A binder for this site on a NUDIX domain-containing protein had to reconcile two kinds of chemistry. Aromatic side chains offered surfaces to bury, but they lay among arginines and glutamates, which are costly to remove from water without a polar partner. Every structure and binding effect described here was predicted by computation, not measured.

Target sequence: MSPVPRLAARVLLLDPADRVLLLRFEDRQTDYAWWTTPGGGIRPGESPEAAARREVAEETGLSELALGPCVWLREFEFTWRGRRYRQREHIFGARVAAFEASRAGFEAQELDLLPEHRWWTAAEIERSRDRFGPRRLGAMLRELLVTGFPAEPIEIGV

Starting binder, a 92-residue minibinder: MSAGSSASASELRRDKRRRYRQYRRLLREAEEVLERLEAGEDSPELEERYDELFDRAFDLWWDLFAPTDPDAPGSHGGLSILNRLWRRFERR

In silico complex, binder last:
Amino acid sequence: MSPVPRLAARVLLLDPADRVLLLRFEDRQTDYAWWTTPGGGIRPGESPEAAARREVAEETGLSELALGPCVWLREFEFTWRGRRYRQREHIFGARVAAFEASRAGFEAQELDLLPEHRWWTAAEIERSRDRFGPRRLGAMLRELLVTGFPAEPIEIGV
Amino acid sequence: MSAGSSASASELRRDKRRRYRQYRRLLREAEEVLERLEAGEDSPELEERYDELFDRAFDLWWDLFAPTDPDAPGSHGGLSILNRLWRRFERR
């Protein structure tokens, strides 16, 4: 059987100091955590761009976003209950003015909905013992900052 | 969405909170059905109900949390809860 497709959109939000905003996802039941960009699943009938804007607003509170091009494409498979899934991610770049993403106004039982956030430099990511998605995010971000947003999206690894 | 643009961040966050409550409810219902199955109330209808609740919870989990780490044990936002429920179902 062919894998069930799942489409997602994510955004490299870059501030004036060339830091990227990452969100920390954590499951305390398994003691597993990782950092990744704002983003999520693309809904039926939703464009990748619309999904990217929606997810940034939901996860950071930023509603004015000058979304740049898709810079990276990412694909991986996983299996759940004997069913294979293939996730395809559109990762956009966006340069933004400095802002503070907010978790204010949410109750303690709702914090799973608004992950902890932090601005990271590429160098900080490369030095960190934390987990990141994509796994080589630091090195790839460093290269992106040197070369600028590419004319065509780059296929990247997990 | 206002005037061909995104809904406000406030509106989008309220909708996300509503979907989270639904996800939590589905998890509770799935666990209740599983407890009945584990207690010996073993029927095709009850198993089908469990599968339906579980699949709906999985779909909401995808919408709410959208993991990007292929090596994660399905841990963020309650997928580890879903894994635990699934393993219990398989063992009975």

The binder presented three helices, with a long loop between the second and third. Each mutant was compared with the parent sequence, the best design up to that point. Residues belong to the binder unless assigned to the target.

Carrying Ala9Trp + Ala66Asp + Arg84Gln, the binder formed a far weaker predicted interaction than the parent sequence and was discarded. No reliable bound arrangement emerged. Ala9 had rested against target Ala57 and Gly61, and loop residue Ala66 against target Gly40, so bulk or charge may have been hard to accommodate, although no single mutation could be blamed.

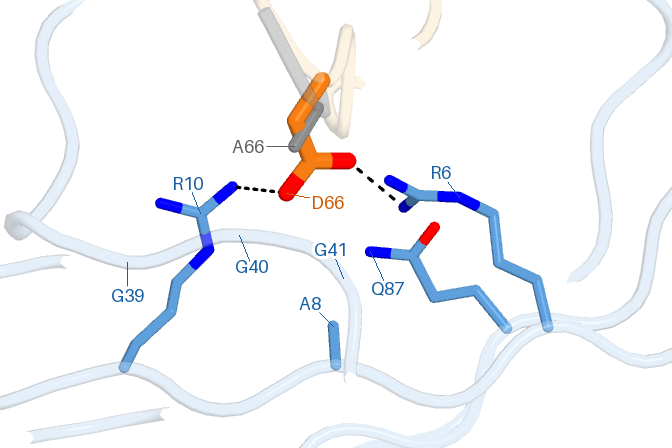
Ala66Asp near target Arg10 and Gly40, with the old side chain gray, the new one orange and target residues blue. Throughout, dashed lines are the polar contacts of just the one model drawn; the text follows the consensus of the predictions, so the two can differ.

Pro67Arg + Thr68Val was predicted to enhance affinity and became the parent sequence. Val68 left the threonine's partner, target Arg10, for target Phe76 and Phe78, a natural setting for a nonpolar side chain. Where proline had made only glancing contacts, Arg67 reached target Phe25 and paired with target Glu59, though it also approached the positive Arg10.

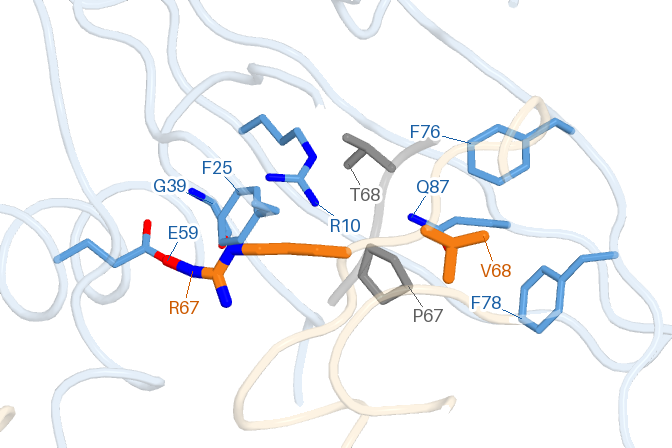
Pro67Arg + Thr68Val with target Arg10, Phe25, Glu59, Phe76 and Phe78.

Trp61Tyr + Arg67Ala + Asp71Glu likely made a tighter binder and was carried forward. Ala67 gave up the salt bridge but escaped the like charge, lying against target Phe25 and Trp34. The longer Glu71 kept its salt bridge to target Arg135 and added packing there and on target Val158. Tyr61 only grazed the target.

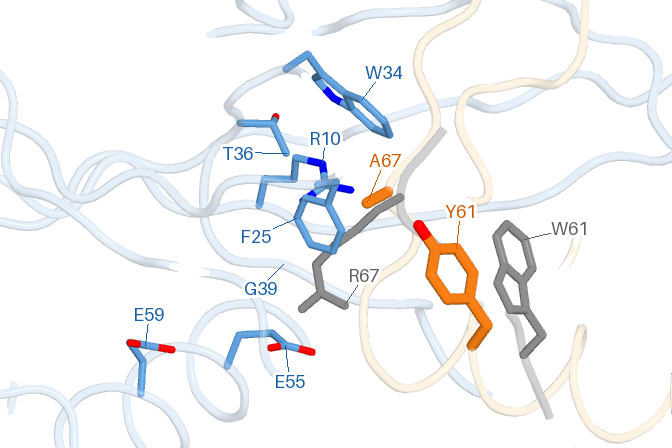
Arg67Ala + Trp61Tyr with target Arg10, Phe25 and Trp34.

Following Arg17Asn + Arg19Thr + Asp69Glu + Glu71Trp, modelled binding was weaker, and the parent sequence stayed. Both shortened first-helix residues lost most or all of their contacts. Glu69 found target Arg74 but lost the hydrogen bond to target Tyr32, and neither loop position still formed a salt bridge with target Arg135.

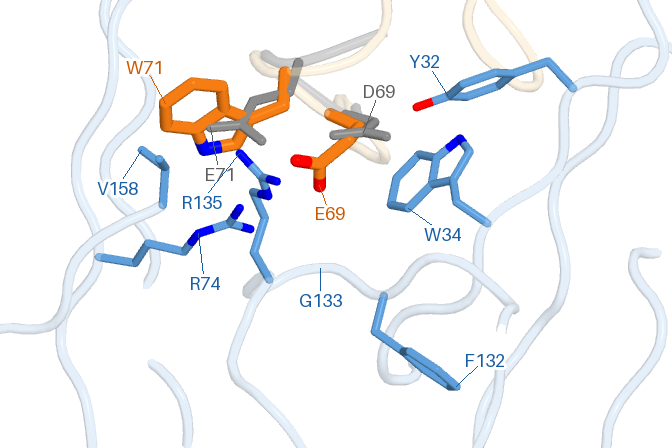
Asp69Glu + Glu71Trp with target Tyr32, Trp34, Arg74 and Arg135.

The binder carrying Arg19Met + Ser75Gly showed essentially no change in predicted affinity and was not retained. Methionine removed both a salt bridge to target Glu58 and repulsion from target Arg43 and Arg54, effects that may have cancelled. Position 75 remained marginal to the interface.

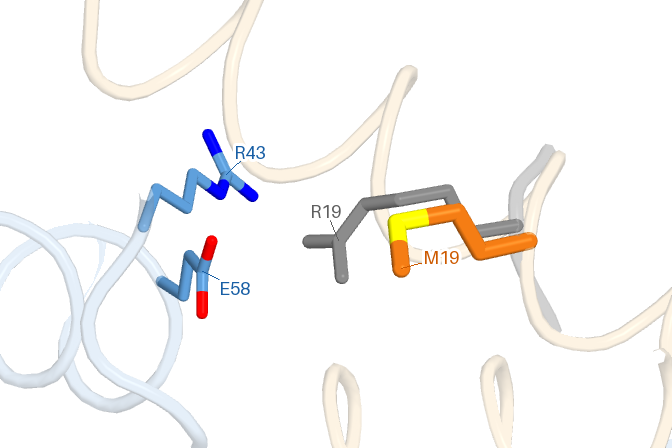
Arg19Met with target Arg43 and Glu58.

With Tyr23Leu + Asp59Glu + Ser75Lys + Trp86Asn, the computed interaction was stronger, giving a new parent sequence. In the third helix, Asn86 replaced packing against target Arg81 with a hydrogen bond, plausibly a better match for an exposed guanidinium. Glu59 preserved the salt bridge to target Arg6, while Leu23 and Lys75 made little or no contact.

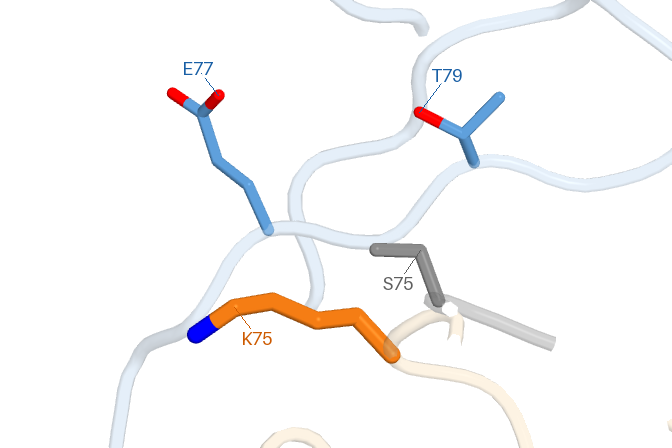
Ser75Lys with target Glu77 and Thr79.

Leu12Gln + Trp62Met was predicted to roughly preserve affinity, leaving the parent sequence in place. In the second helix, methionine lost tryptophan's hydrogen bond to target Gln87 and much of its packing, but made a backbone hydrogen bond with target Gly41. Gln12 extended its contact from target Arg54 to Ala57 and Glu58, perhaps compensating.

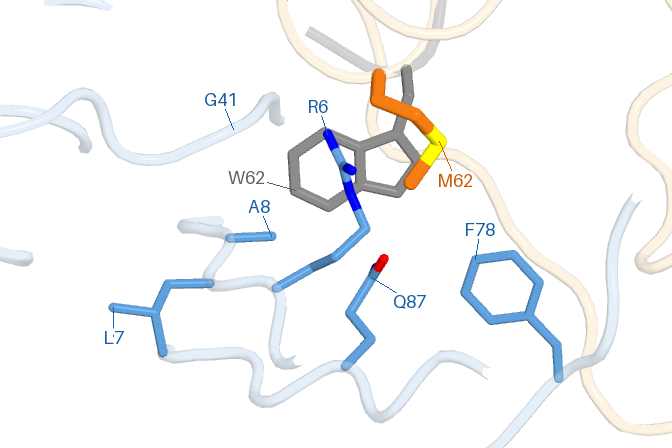
Trp62Met with target Arg6, Gly41 and Gln87.

Arg13Gln + Asn83Tyr likely left the binder neither tighter nor looser and was set aside. Glutamine still hydrogen-bonded to the backbone of target Glu58, which requires no positive charge, though it lost the bond to target Glu59. Tyr83 traded a hydrogen bond with target Asp27 for packing on target Thr30 and Trp80.

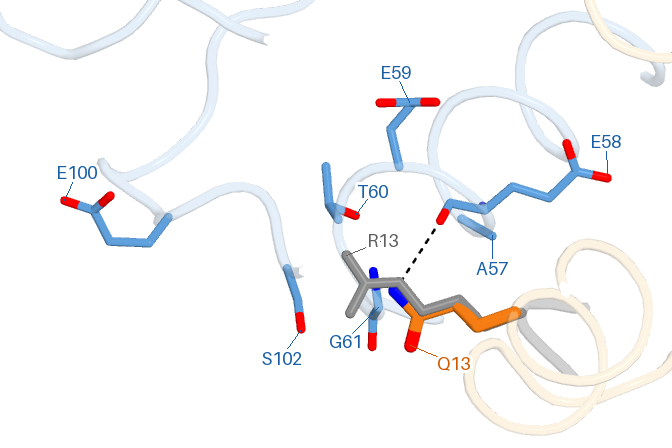
Arg13Gln with target Glu58, Glu59 and Gly61.

Following Arg13Gln + Trp62Met + Glu71Asp + Asn83Tyr, the binder was expected to bind about as strongly as before, so the parent sequence was unchanged. Gln13 and Met62 repeated their earlier contacts, and Tyr83 lay against target Thr30. Asp71 no longer reached target Val158 but formed a salt bridge with target Arg135, suggesting that either acid could serve.

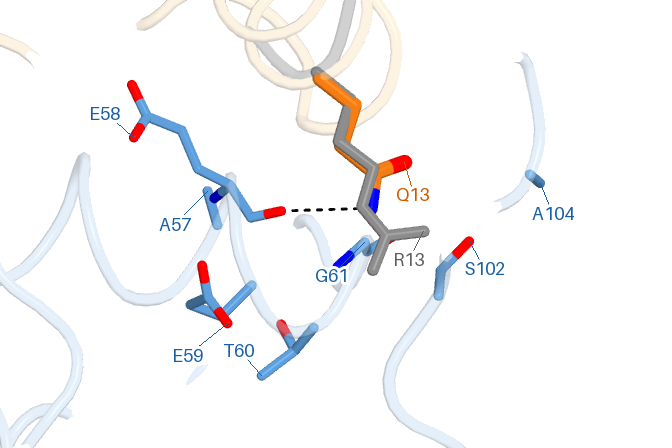
Arg13Gln with target Ala57, Glu58 and Gly61.

The binder carrying Tyr20Val + Asp55Glu showed a gain in predicted affinity and became the parent sequence. Valine kept tyrosine's contacts with target Phe106, Leu113 and Leu114 and added target Glu110. Leu27 also reached target Leu113, so the smaller side chain may have let the first helix settle closer. Glu55 shifted its salt bridge from target Arg81 to Arg83.

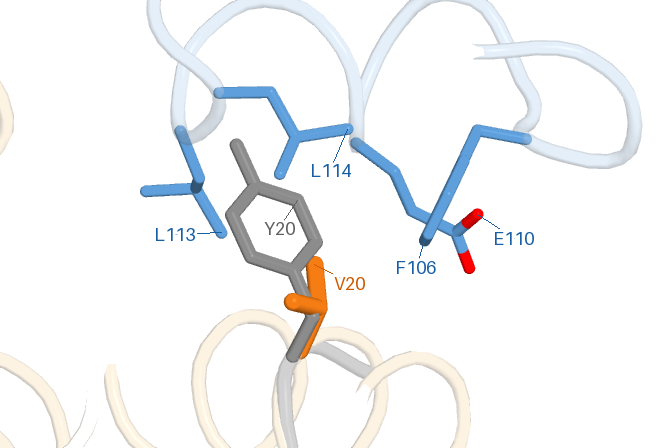
Tyr20Val with target Phe106, Glu110, Leu113 and Leu114.

Carrying Met1Pro + Phe54Leu + Gly78Ser, the binder formed a weaker modelled interaction and was dropped. Phe54 had covered target Trp80 and Arg81, whereas leucine touched only the arginine. Ser78 gained a hydrogen bond to target Trp34, evidently without rescuing the combination, and position 1 stayed off the interface.

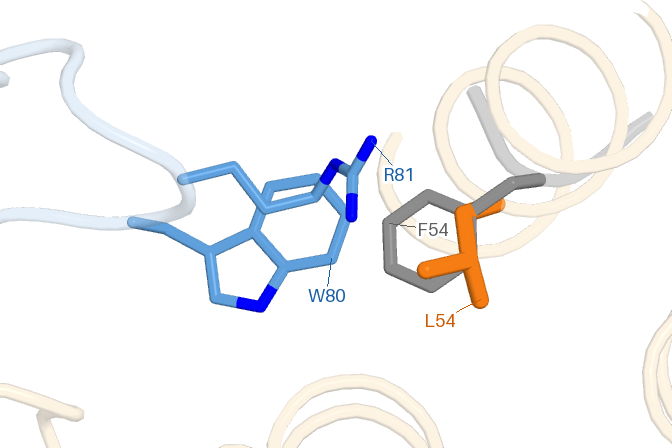
Phe54Leu with target Trp80 and Arg81.

Asp15Phe + Arg19Gln was predicted to reduce affinity sharply and was rejected. The complex could not be modelled with confidence, and the old contacts did not explain why: Asp15 had no steady partner, and Arg19 merely sat near the like charge of target Arg43. Since methionine had been tolerated at 19 in an earlier parent, the new phenylalanine was a suspect, but an unproven one.

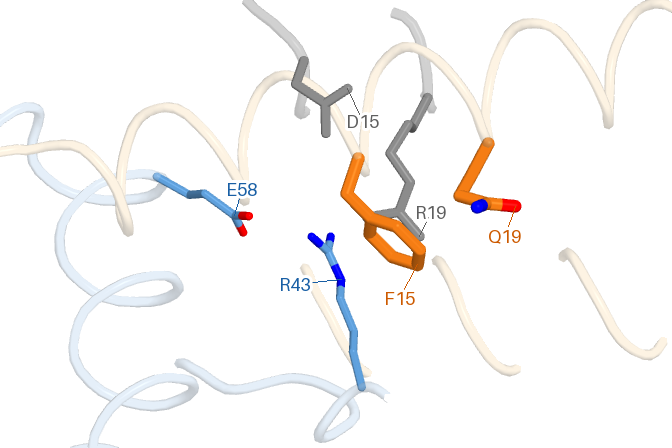
Arg19Gln + Asp15Phe, laid onto the parent's pose, with target Arg43 and Glu58.

Arg13Gln + Lys16His + Phe54Leu likely made a looser binder and was not kept. Histidine, shorter and mostly neutral, lay against target Glu58 without replacing lysine's salt bridge to target Glu59. That loss was a plausible cause, as Gln13 had been tolerated before and still touched target Glu58. Leu54 retained both partners this time, yet had now appeared in two weaker mutants.

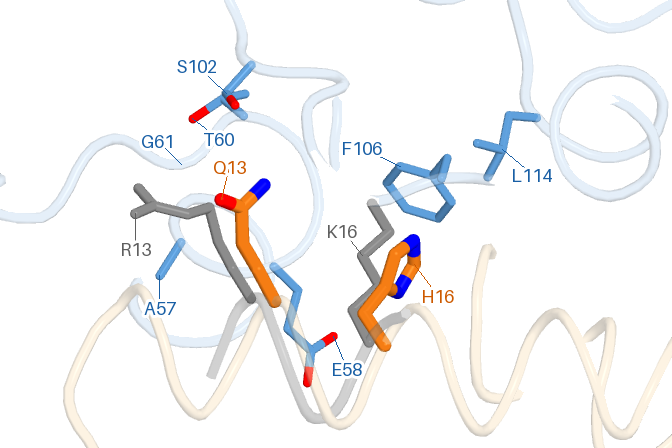
Arg13Gln + Lys16His with target Glu58 and Gly61.

Following Arg21Leu + Asp63Glu + Glu71Arg, predicted binding was weaker, and the parent sequence stood. Leu21 and Glu63 kept their predecessors' contacts. Arg71 hydrogen-bonded to the backbone of target Phe132 but turned the attraction to target Arg135 into repulsion, the likeliest cost. The salt bridge made by Lys16 also disappeared.

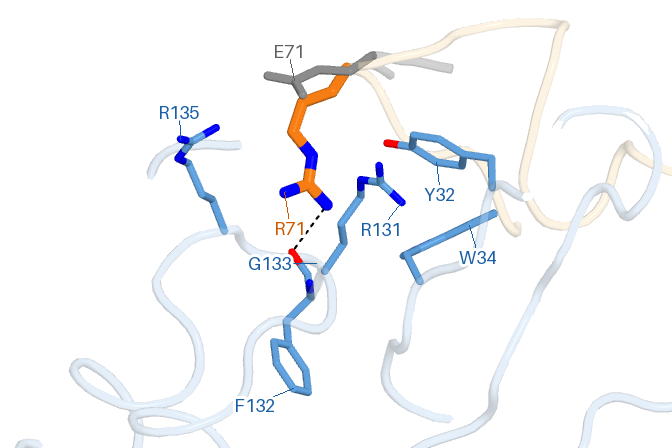
Glu71Arg with target Phe132 and Arg135.

The binder carrying Arg24Asn + Asp69Leu + Glu71Gln showed a large loss of computed affinity and was discarded. Asn24 still touched target Leu113, but the loop lost two acids. Leu69 packed on target Tyr32 without the hydrogen bond, Gln71 abandoned target Arg135 for target Glu77 and Thr79, and Pro73 and His76 lost aromatic partners. The acids may have held the loop in position.

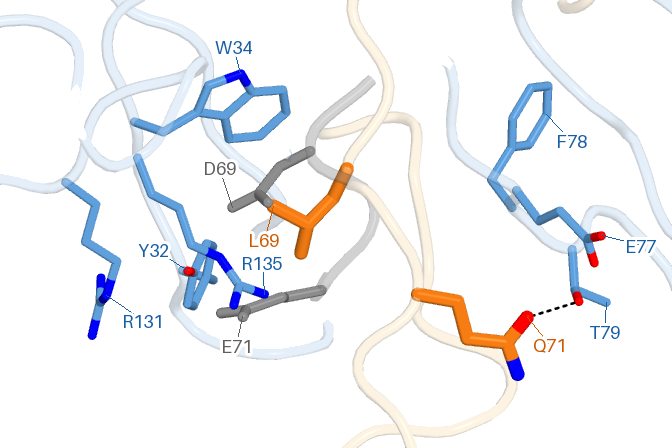
Asp69Leu + Glu71Gln with target Tyr32, Glu77, Thr79 and Arg135.

The best design was therefore the one completed by Tyr20Val + Asp55Glu, with a confidently modelled interface and far stronger predicted binding than the starting binder.

Final sequence: MSAGSSASASELRRDKRRRVRQLRRLLREAEEVLERLEAGEDSPELEERYDELFERAFELYWDLFAAVDPEAPGKHGGLSILNRLNRRFERR

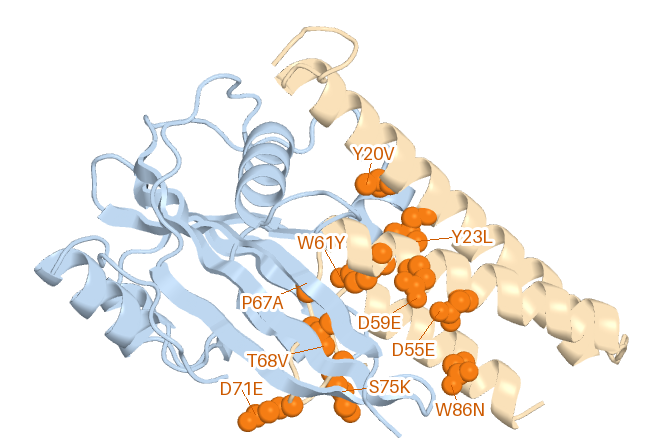
The final complex, with the target pale blue, the binder pale orange and side chains that differ from the start as orange spheres.

For this target, the predictions favored a loop combining small nonpolar residues with well-placed acids: alanines at 66 and 67, valine at 68 against target Phe76 and Phe78, aspartate at 69 for target Tyr32, and either acid at 71 for target Arg135. In the first helix they favored lysine at 16 for target Glu59 and a compact hydrophobe at 20 beside target Leu113. The second helix carried phenylalanines at 54 and 58 against target Trp80, and acids at 55, 59 and 63 facing target arginines, while asparagine at 86 suited target Arg81. Positions 13 and 62 tolerated alternatives.

The predictions argued against neutral or positive residues at 71, replacing Asp69, shrinking Phe54, and adding bulk at 9 or 15 or charge at 66. Because mutations always came in groups, each of these preferences remained an inference.